# Editing a nanobody against a transposase helix-turn-helix domain

A histidine stood out at this site, set on a helix between a charged stretch and a pair of alanines, with an arginine-bearing loop nearby. The target was a transposase helix-turn-helix domain-containing protein from Clupeocephala, possibly just one domain of it.

Target: MTLDEFETLLGRVEPLITRQDTKMRRAITARESLSLTLRFLATGETYKSLSFQYRIGATTVSDIVKHTCAALHQVLKDDFLKVRNP

Starting nanobody: EVQLLESGGGLVQAGDSLRLSCAASGRISSDYGMGWFRQAPGKEREFVAAIDFRLDVTYYADSVKGRFTISRDNAKNTVYLQMNSLKPEDTAIYYCAAARRWDFFRRDSEEGYDYWGQGTQVTVSS

This is the structural model for those sequences.
Amino acid sequence: MTLDEFETLLGRVEPLITRQDTKMRRAITARESLSLTLRFLATGETYKSLSFQYRIGATTVSDIVKHTCAALHQVLKDDFLKVRNP
Amino acid sequence: EVQLLESGGGLVQAGDSLRLSCAASGRISSDYGMGWFRQAPGKEREFVAAIDFRLDVTYYADSVKGRFTISRDNAKNTVYLQMNSLKPEDTAIYYCAAARRWDFFRRDSEEGYDYWGQGTQVTVSS
Repeated sequence: MTLDEFETLLGRVEPLITRQDTKMRRAITARESLSLTLRFLATGETYKSLSFQYRIGATTVSDIVKHTCAALHQVLKDDFLKVRNP
Repeated sequence: EVQLLESGGGLVQAGDSLRLSCAASGRISSDYGMGWFRQAPGKEREFVAAIDFRLDVTYYADSVKGRFTISRDNAKNTVYLQMNSLKPEDTAIYYCAAARRWDFFRRDSEEGYDYWGQGTQVTVSS
């Protein structure tokens, strides 16, 4: 995925995954959430490994992946309505 | 303005199942989310489960994963908590909560929720 493609996807996903950010002790940005999730999907890296790299709990990593995947699914669904792909 | 009304609590035996309901009166939009918290005697209120209305994604405390399921009736402003394989440790007052602008990062924090129900008692005997 090119940097330009990543930035376009981030712009589409960000409104779905970032609502409020007022008192988070270890805030994770929409960019980091997307980066973490794409890394998980591309490599199959464990939640524990990602937990260490992003300095967040493994349960929180799991929740971020679930949350961001749901947002990705919603964003990409419109694209598939215009393209016949399996 | 939203009012929450819990129901379905009671006394059951270990291993039994119980289903809690939380009916919301008032307008609910896709920006909302709802959750369940519980408070055992002498303990702080703790997170149990939450559902994001916009993305339709569910979250659970580790202590209840695999046993409890939160769900929503899209035709009604009602969420449910299906509690299976109940243990004495699940004994608590269960509270329904709602957030007008549900926030993933506050999904498990009391401060993330704007409206609260009165609570319903669940007692699990051995």

All structures and outcomes here came from computational prediction, and none was measured at the bench. Nanobody numbering is sequential rather than Kabat or IMGT. Edits were always to the binder, and target residues are marked as such.

## D56G, V57M and D103A

In CDR2, Val57 rested against target Lys66, while neither Asp56 nor CDR3's Asp103 had a steady partner. The candidate was predicted to destabilize the complex severely. It yielded no reliable binding geometry, and no single edit could be blamed.

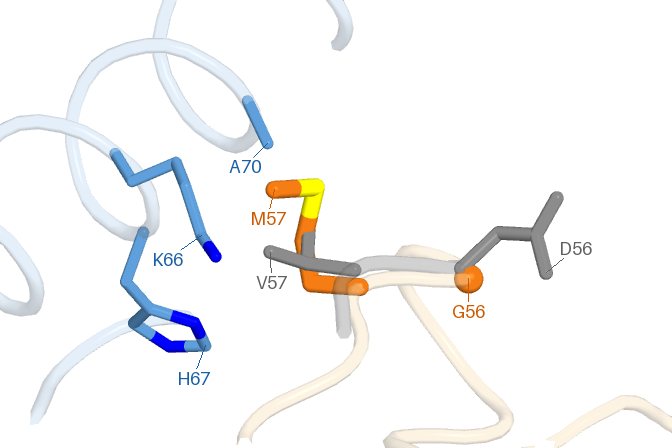
V57M and D56G near target Lys66, His67 and Ala70, with old side chains gray, new ones orange and target residues blue. Dashes in these pictures mark polar contacts in a single prediction; some don't hold up in repeat predictions, and the text doesn't count them.

## D52L

Asp52 in CDR2 only grazed target His67. Leucine here was expected to reduce affinity sharply, and the model could not place the binder with confidence. So faint a contact did not explain the loss, though the carboxylate may have supported the loop or complemented the basic surroundings.

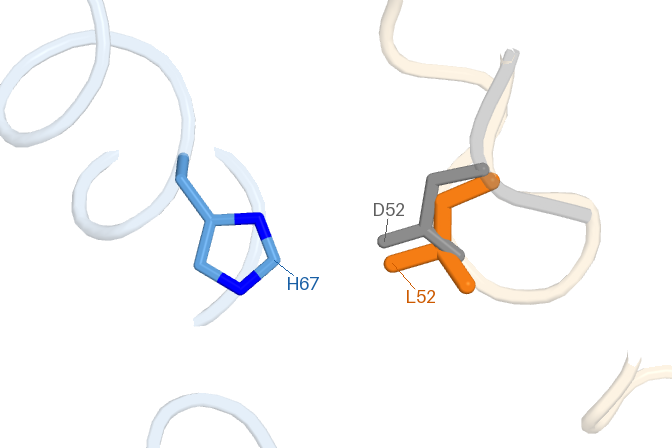
D52L beside target His67.

## R54L

CDR2's Arg54 hydrogen-bonded to the backbone of target Pro15 and leaned on target Leu16, but lay close to the like charge of target Arg19. The edit was expected to enhance affinity, and this candidate became the running best.

Leu54 packed against target Arg19, which traded its salt bridge with binder Asp31 for one with binder Asp52. Binder Arg101 and Asp103 gained hydrogen bonds to target Gln20 and the Arg19 backbone, respectively. Relieving the repulsion probably let the binder settle against this loop.

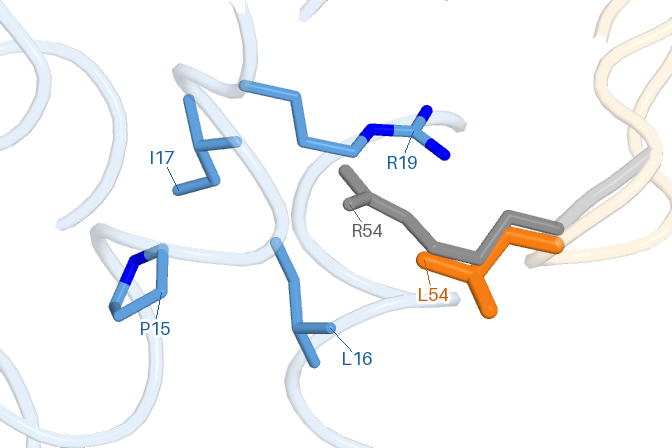
R54L with target Pro15, Leu16, Ile17 and Arg19.

## R101K, F105Y and R107I

In CDR3, Arg101 hydrogen-bonded to target Arg19 and Gln20, Phe105 lay against target Arg26, and Arg107 formed a salt bridge with target Asp63. A large predicted destabilization followed, with no trustworthy pose. Isoleucine could not keep the salt bridge, one plausible cause among the three edits.

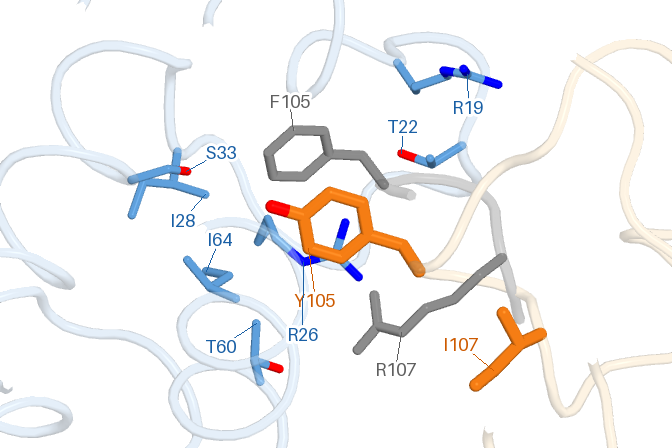
F105Y and R107I among target residues including Arg26, Ile28 and Ile64.

## F104S, R106F and R107A

Phe104 covered target Asp63, Ile64 and His67, Arg106 hydrogen-bonded to target Gln20, and Arg107 paired with target Asp63. These CDR3 edits were expected to reduce affinity greatly. No convincing complex emerged, perhaps because a broad aromatic contact and a charge pair disappeared together.

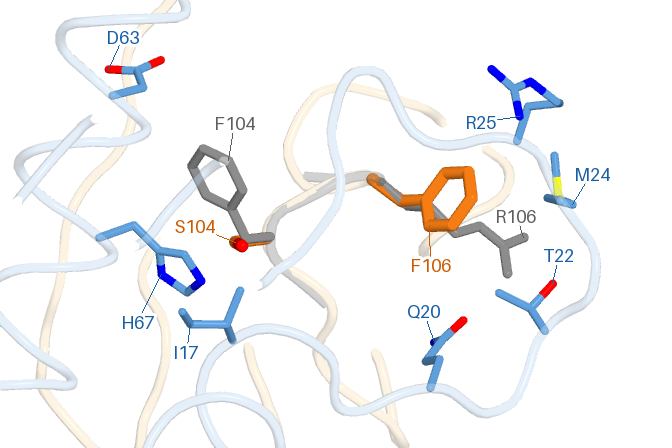
F104S and R106F overlaid on the earlier pose, near target Gln20, Met24, Asp63 and His67.

## L55F, V57I and G112L

CDR2's Leu55 sat on target Ala70 and Ala71, and Val57 on target Lys66. Gly112 in CDR3 had no lasting contact. The prediction was a strongly destabilized complex, whose arrangement remained uncertain. All three edits added bulk, so crowding was possible.

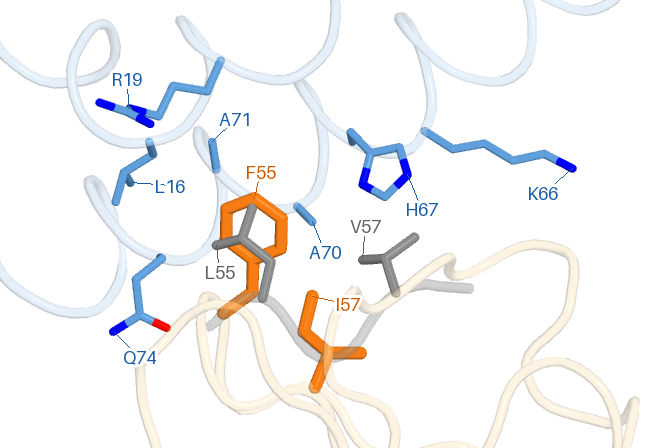
L55F and V57I facing target Lys66, His67, Ala70 and Ala71.

## Y59F and R106L

Tyr59 in CDR2 packed against target Asp63 and His67 and hydrogen-bonded to the latter. Arg106 still bonded to target Gln20. Together the edits were predicted to stabilize the complex, and both entered the running best.

Phe59 kept the packing, and Leu106 met target Met24, a suitably hydrophobic partner. Target His67 gained a hydrogen bond from binder Asp52 and contact with binder Leu55, while binder Thr58 added a bond to target Lys66. Removing the hydroxyl may have freed the histidine for a better partner, but neither edit was tested alone.

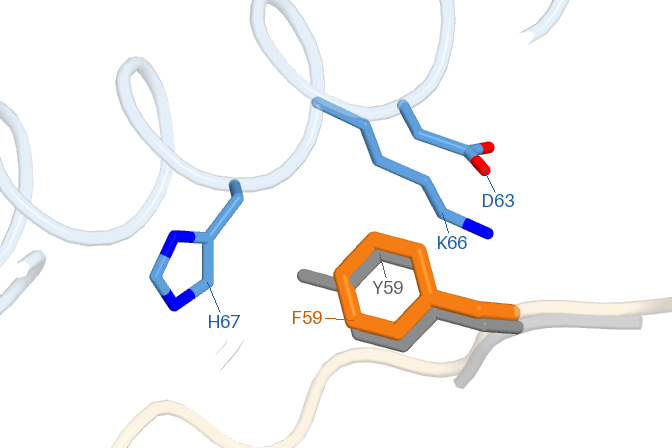
Y59F against target Asp63, Lys66 and His67.

## D103E

Asp103 now hydrogen-bonded to the backbone of target Arg19 and Gln20, packed on that glutamine and formed a salt bridge with target Arg26. Lengthening it by one carbon was expected to reduce affinity steeply. The model found no dependable pose, suggesting that in this background the network was sensitive to reach as well as charge.

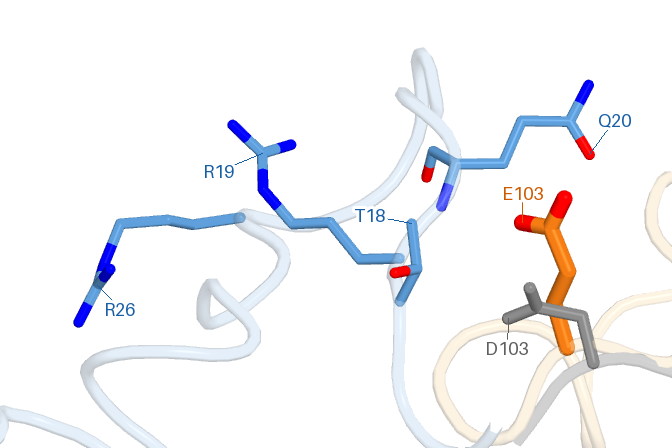
D103E with target Thr18, Arg19, Gln20 and Arg26.

## R101Y, W102L and F105Y

In CDR3, Arg101 bonded to target Arg19 and Gln20, Trp102 brushed those two and target His67, and Phe105 rested on target Arg26. The complex was predicted to be heavily destabilized.

Tyr105 added contact with target Ile28 and hydrogen bonds to target Thr29 and Ser33. However, Tyr101 merely packed on target Arg19, and Leu102 hardly reached it. That arginine left binder Asp52 and Leu54 for binder Asp114, and Thr58 lost a bond to target Lys66. The new contacts apparently could not repay those losses.

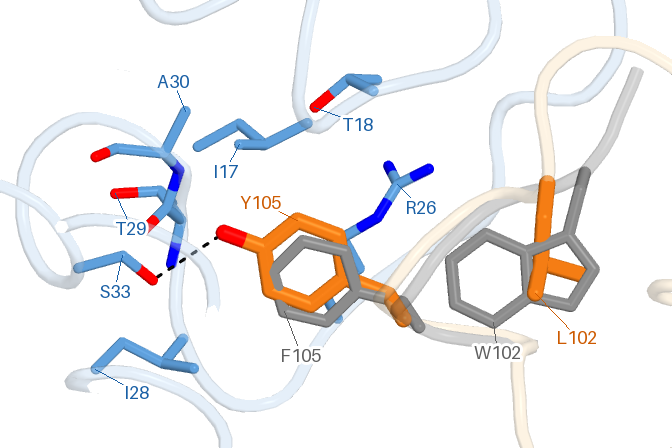
F105Y and W102L near target residues including Arg26, Ile28, Thr29 and Ser33.

## L55I and F104Y

Leu55 touched target His67, Ala70 and Ala71, while Phe104 spanned target Asp63, Ile64 and His67. Expected affinity was drastically reduced, and no credible pose remained. Either the shifted branch or the added hydroxyl could have disturbed a close fit around the histidine.

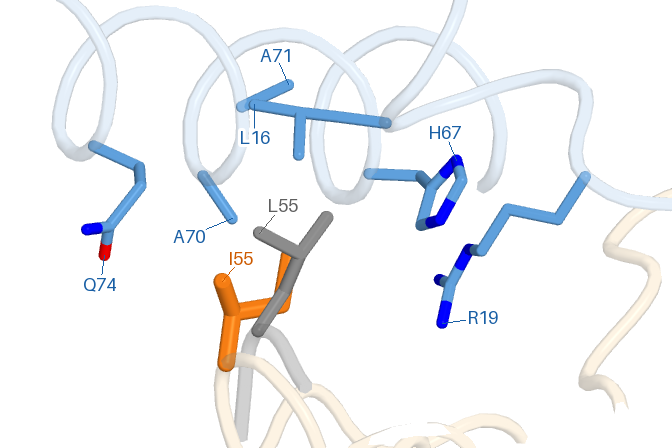
L55I overlaid on the earlier pose, by target His67, Ala70 and Ala71.

## L55N

This candidate changed only the leucine lying on target His67, Ala70 and Ala71. It was predicted to destabilize the complex substantially. Asn55 retained just target Ala70, which binder Val57 also reached, and Asp52 lost its bond to target His67. A polar amide probably suited the alanine patch poorly.

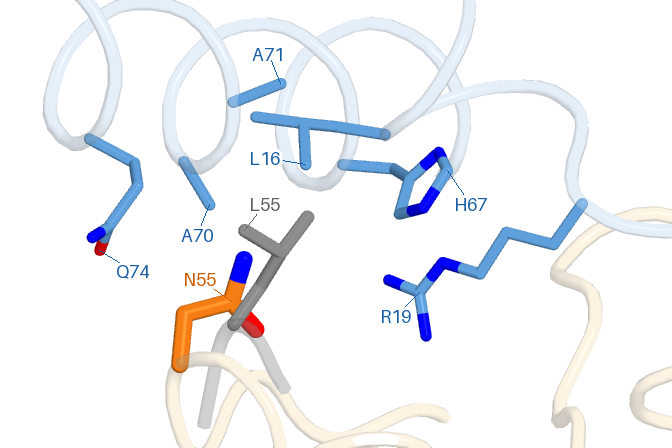
L55N near target Leu16, His67, Ala70 and Ala71.

## F59Y, W102F and L106R

Phe59 lay on target Asp63 and His67, Trp102 skimmed target Arg19, Gln20 and His67, and Leu106 contacted target Met24. The combination was expected to reduce affinity considerably.

Tyr59 reclaimed its bond to target His67, while Phe102 and Arg106 made only glancing contacts. Binder Asp52 and Leu55 lost the histidine, and Thr58 lost a bond to target Lys66. Reversing the earlier pair of edits seemed to undo its gains, although W102F could have contributed.

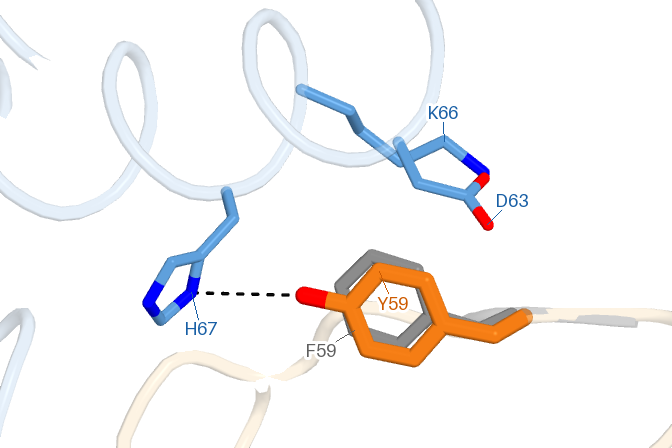
F59Y beside target Asp63, Lys66 and His67.

## F59Y, W102F and D103S

Phe59 and Trp102 began with those same contacts, and Asp103 linked target Arg19, Gln20 and Arg26. This candidate was predicted to destabilize the complex markedly.

Phe102 made a backbone hydrogen bond to target Arg19, but Ser103 swapped the aspartate's network for one bond to target Asp21. Tyr59 touched only target Asp63, and the same three CDR2 contacts vanished. Tyrosine at 59 thus looked unfavorable even without its bond to the histidine, and losing the salt bridge likely added to the cost.

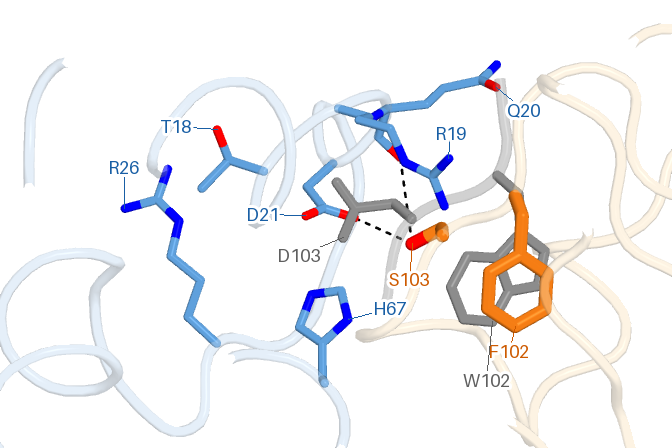
D103S and W102F near target Arg19, Gln20, Asp21 and Arg26.

## L54T, D103E and D108N

Leu54 packed on target Arg19, Asp103 held target Arg19, Gln20 and Arg26, and CDR3's Asp108 had no consistent partner. Enhanced affinity was expected, so all three edits joined the running best.

Thr54 kept the packing and added a hydrogen bond to target Arg19. Glu103 preserved the aspartate's network and also reached target Met24, while Asn108 stayed unengaged. Binder Val57 gained target Ala70 and Phe59 gained target Lys66, though Leu55 left target His67. Since D103E alone had fared badly, its companions presumably helped accommodate the longer side chain.

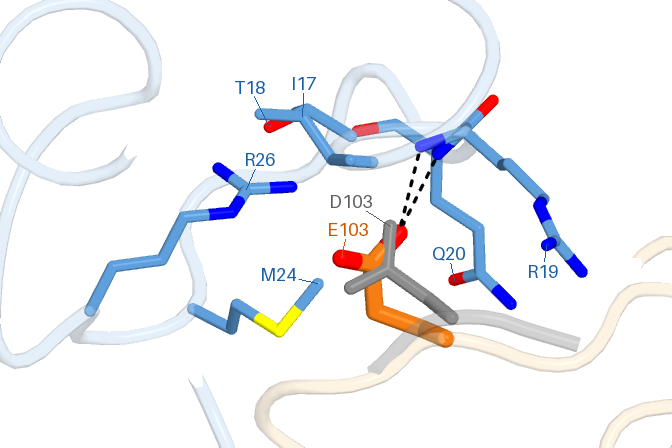
D103E among target Arg19, Gln20, Met24 and Arg26.

## L55F

Leu55 now nestled against target Leu16, Ala70 and Ala71. With phenylalanine, predicted affinity was sharply reduced and the binder had no well-defined position. The rigid ring was probably too large for this patch.

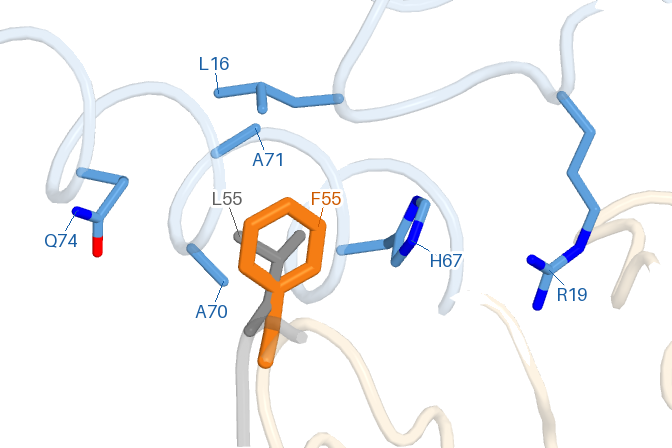
L55F facing target Leu16, Ala70 and Ala71.

## R101I, E103R and R107Y

Arg101 bonded through its backbone to target Gln20. Glu103 engaged target Arg19, Gln20, Met24 and Arg26, and Arg107 paired with target Asp63. The edits were predicted to destabilize the complex profoundly, leaving no reliable pose. Removing two salt bridges and placing a positive charge by target Arg26 offered a likely explanation.

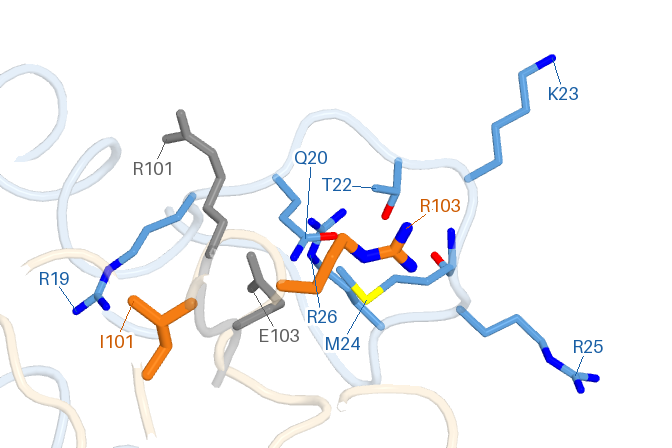
E103R and R101I overlaid on the earlier pose, near target Arg19, Gln20, Met24 and Arg26.

## The final design

The overall best carried R54T, Y59F, D103E, R106L and D108N. It was expected to enhance affinity greatly over the start, although its modelled interface was only moderately confident.

Final nanobody: EVQLLESGGGLVQAGDSLRLSCAASGRISSDYGMGWFRQAPGKEREFVAAIDFTLDVTFYADSVKGRFTISRDNAKNTVYLQMNSLKPEDTAIYYCAAARRWEFFLRNSEEGYDYWGQGTQVTVSS

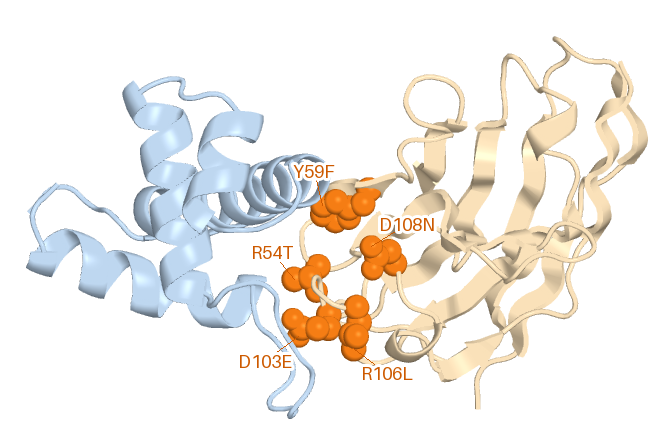
The final complex, with the target pale blue, the binder pale orange and side chains differing from the start as orange spheres.

## What this target wants

Around the target's Arg19 loop, the predictions favored acidic or neutral partners: Asp52 bridging target Arg19 and His67, threonine or leucine at 54, and an acid at 103 for target Arg26. Whether aspartate or glutamate fitted at 103 depended on the other edits.

Along the target helix, they favored Leu55 on the alanines, Val57 and Thr58 by Lys66, phenylalanines at 59 and 104 around His67, and Arg107 opposite Asp63. Phe105 and Leu106 covered target Arg26 and Met24. Evidence for many of these came only from combined edits or modelled contacts.

The clearest things to avoid in the predictions were arginine at 54, leucine at 52, and phenylalanine or asparagine at 55. Candidates that restored tyrosine at 59, removed the acid at 103 or replaced Arg107 also consistently fared poorly.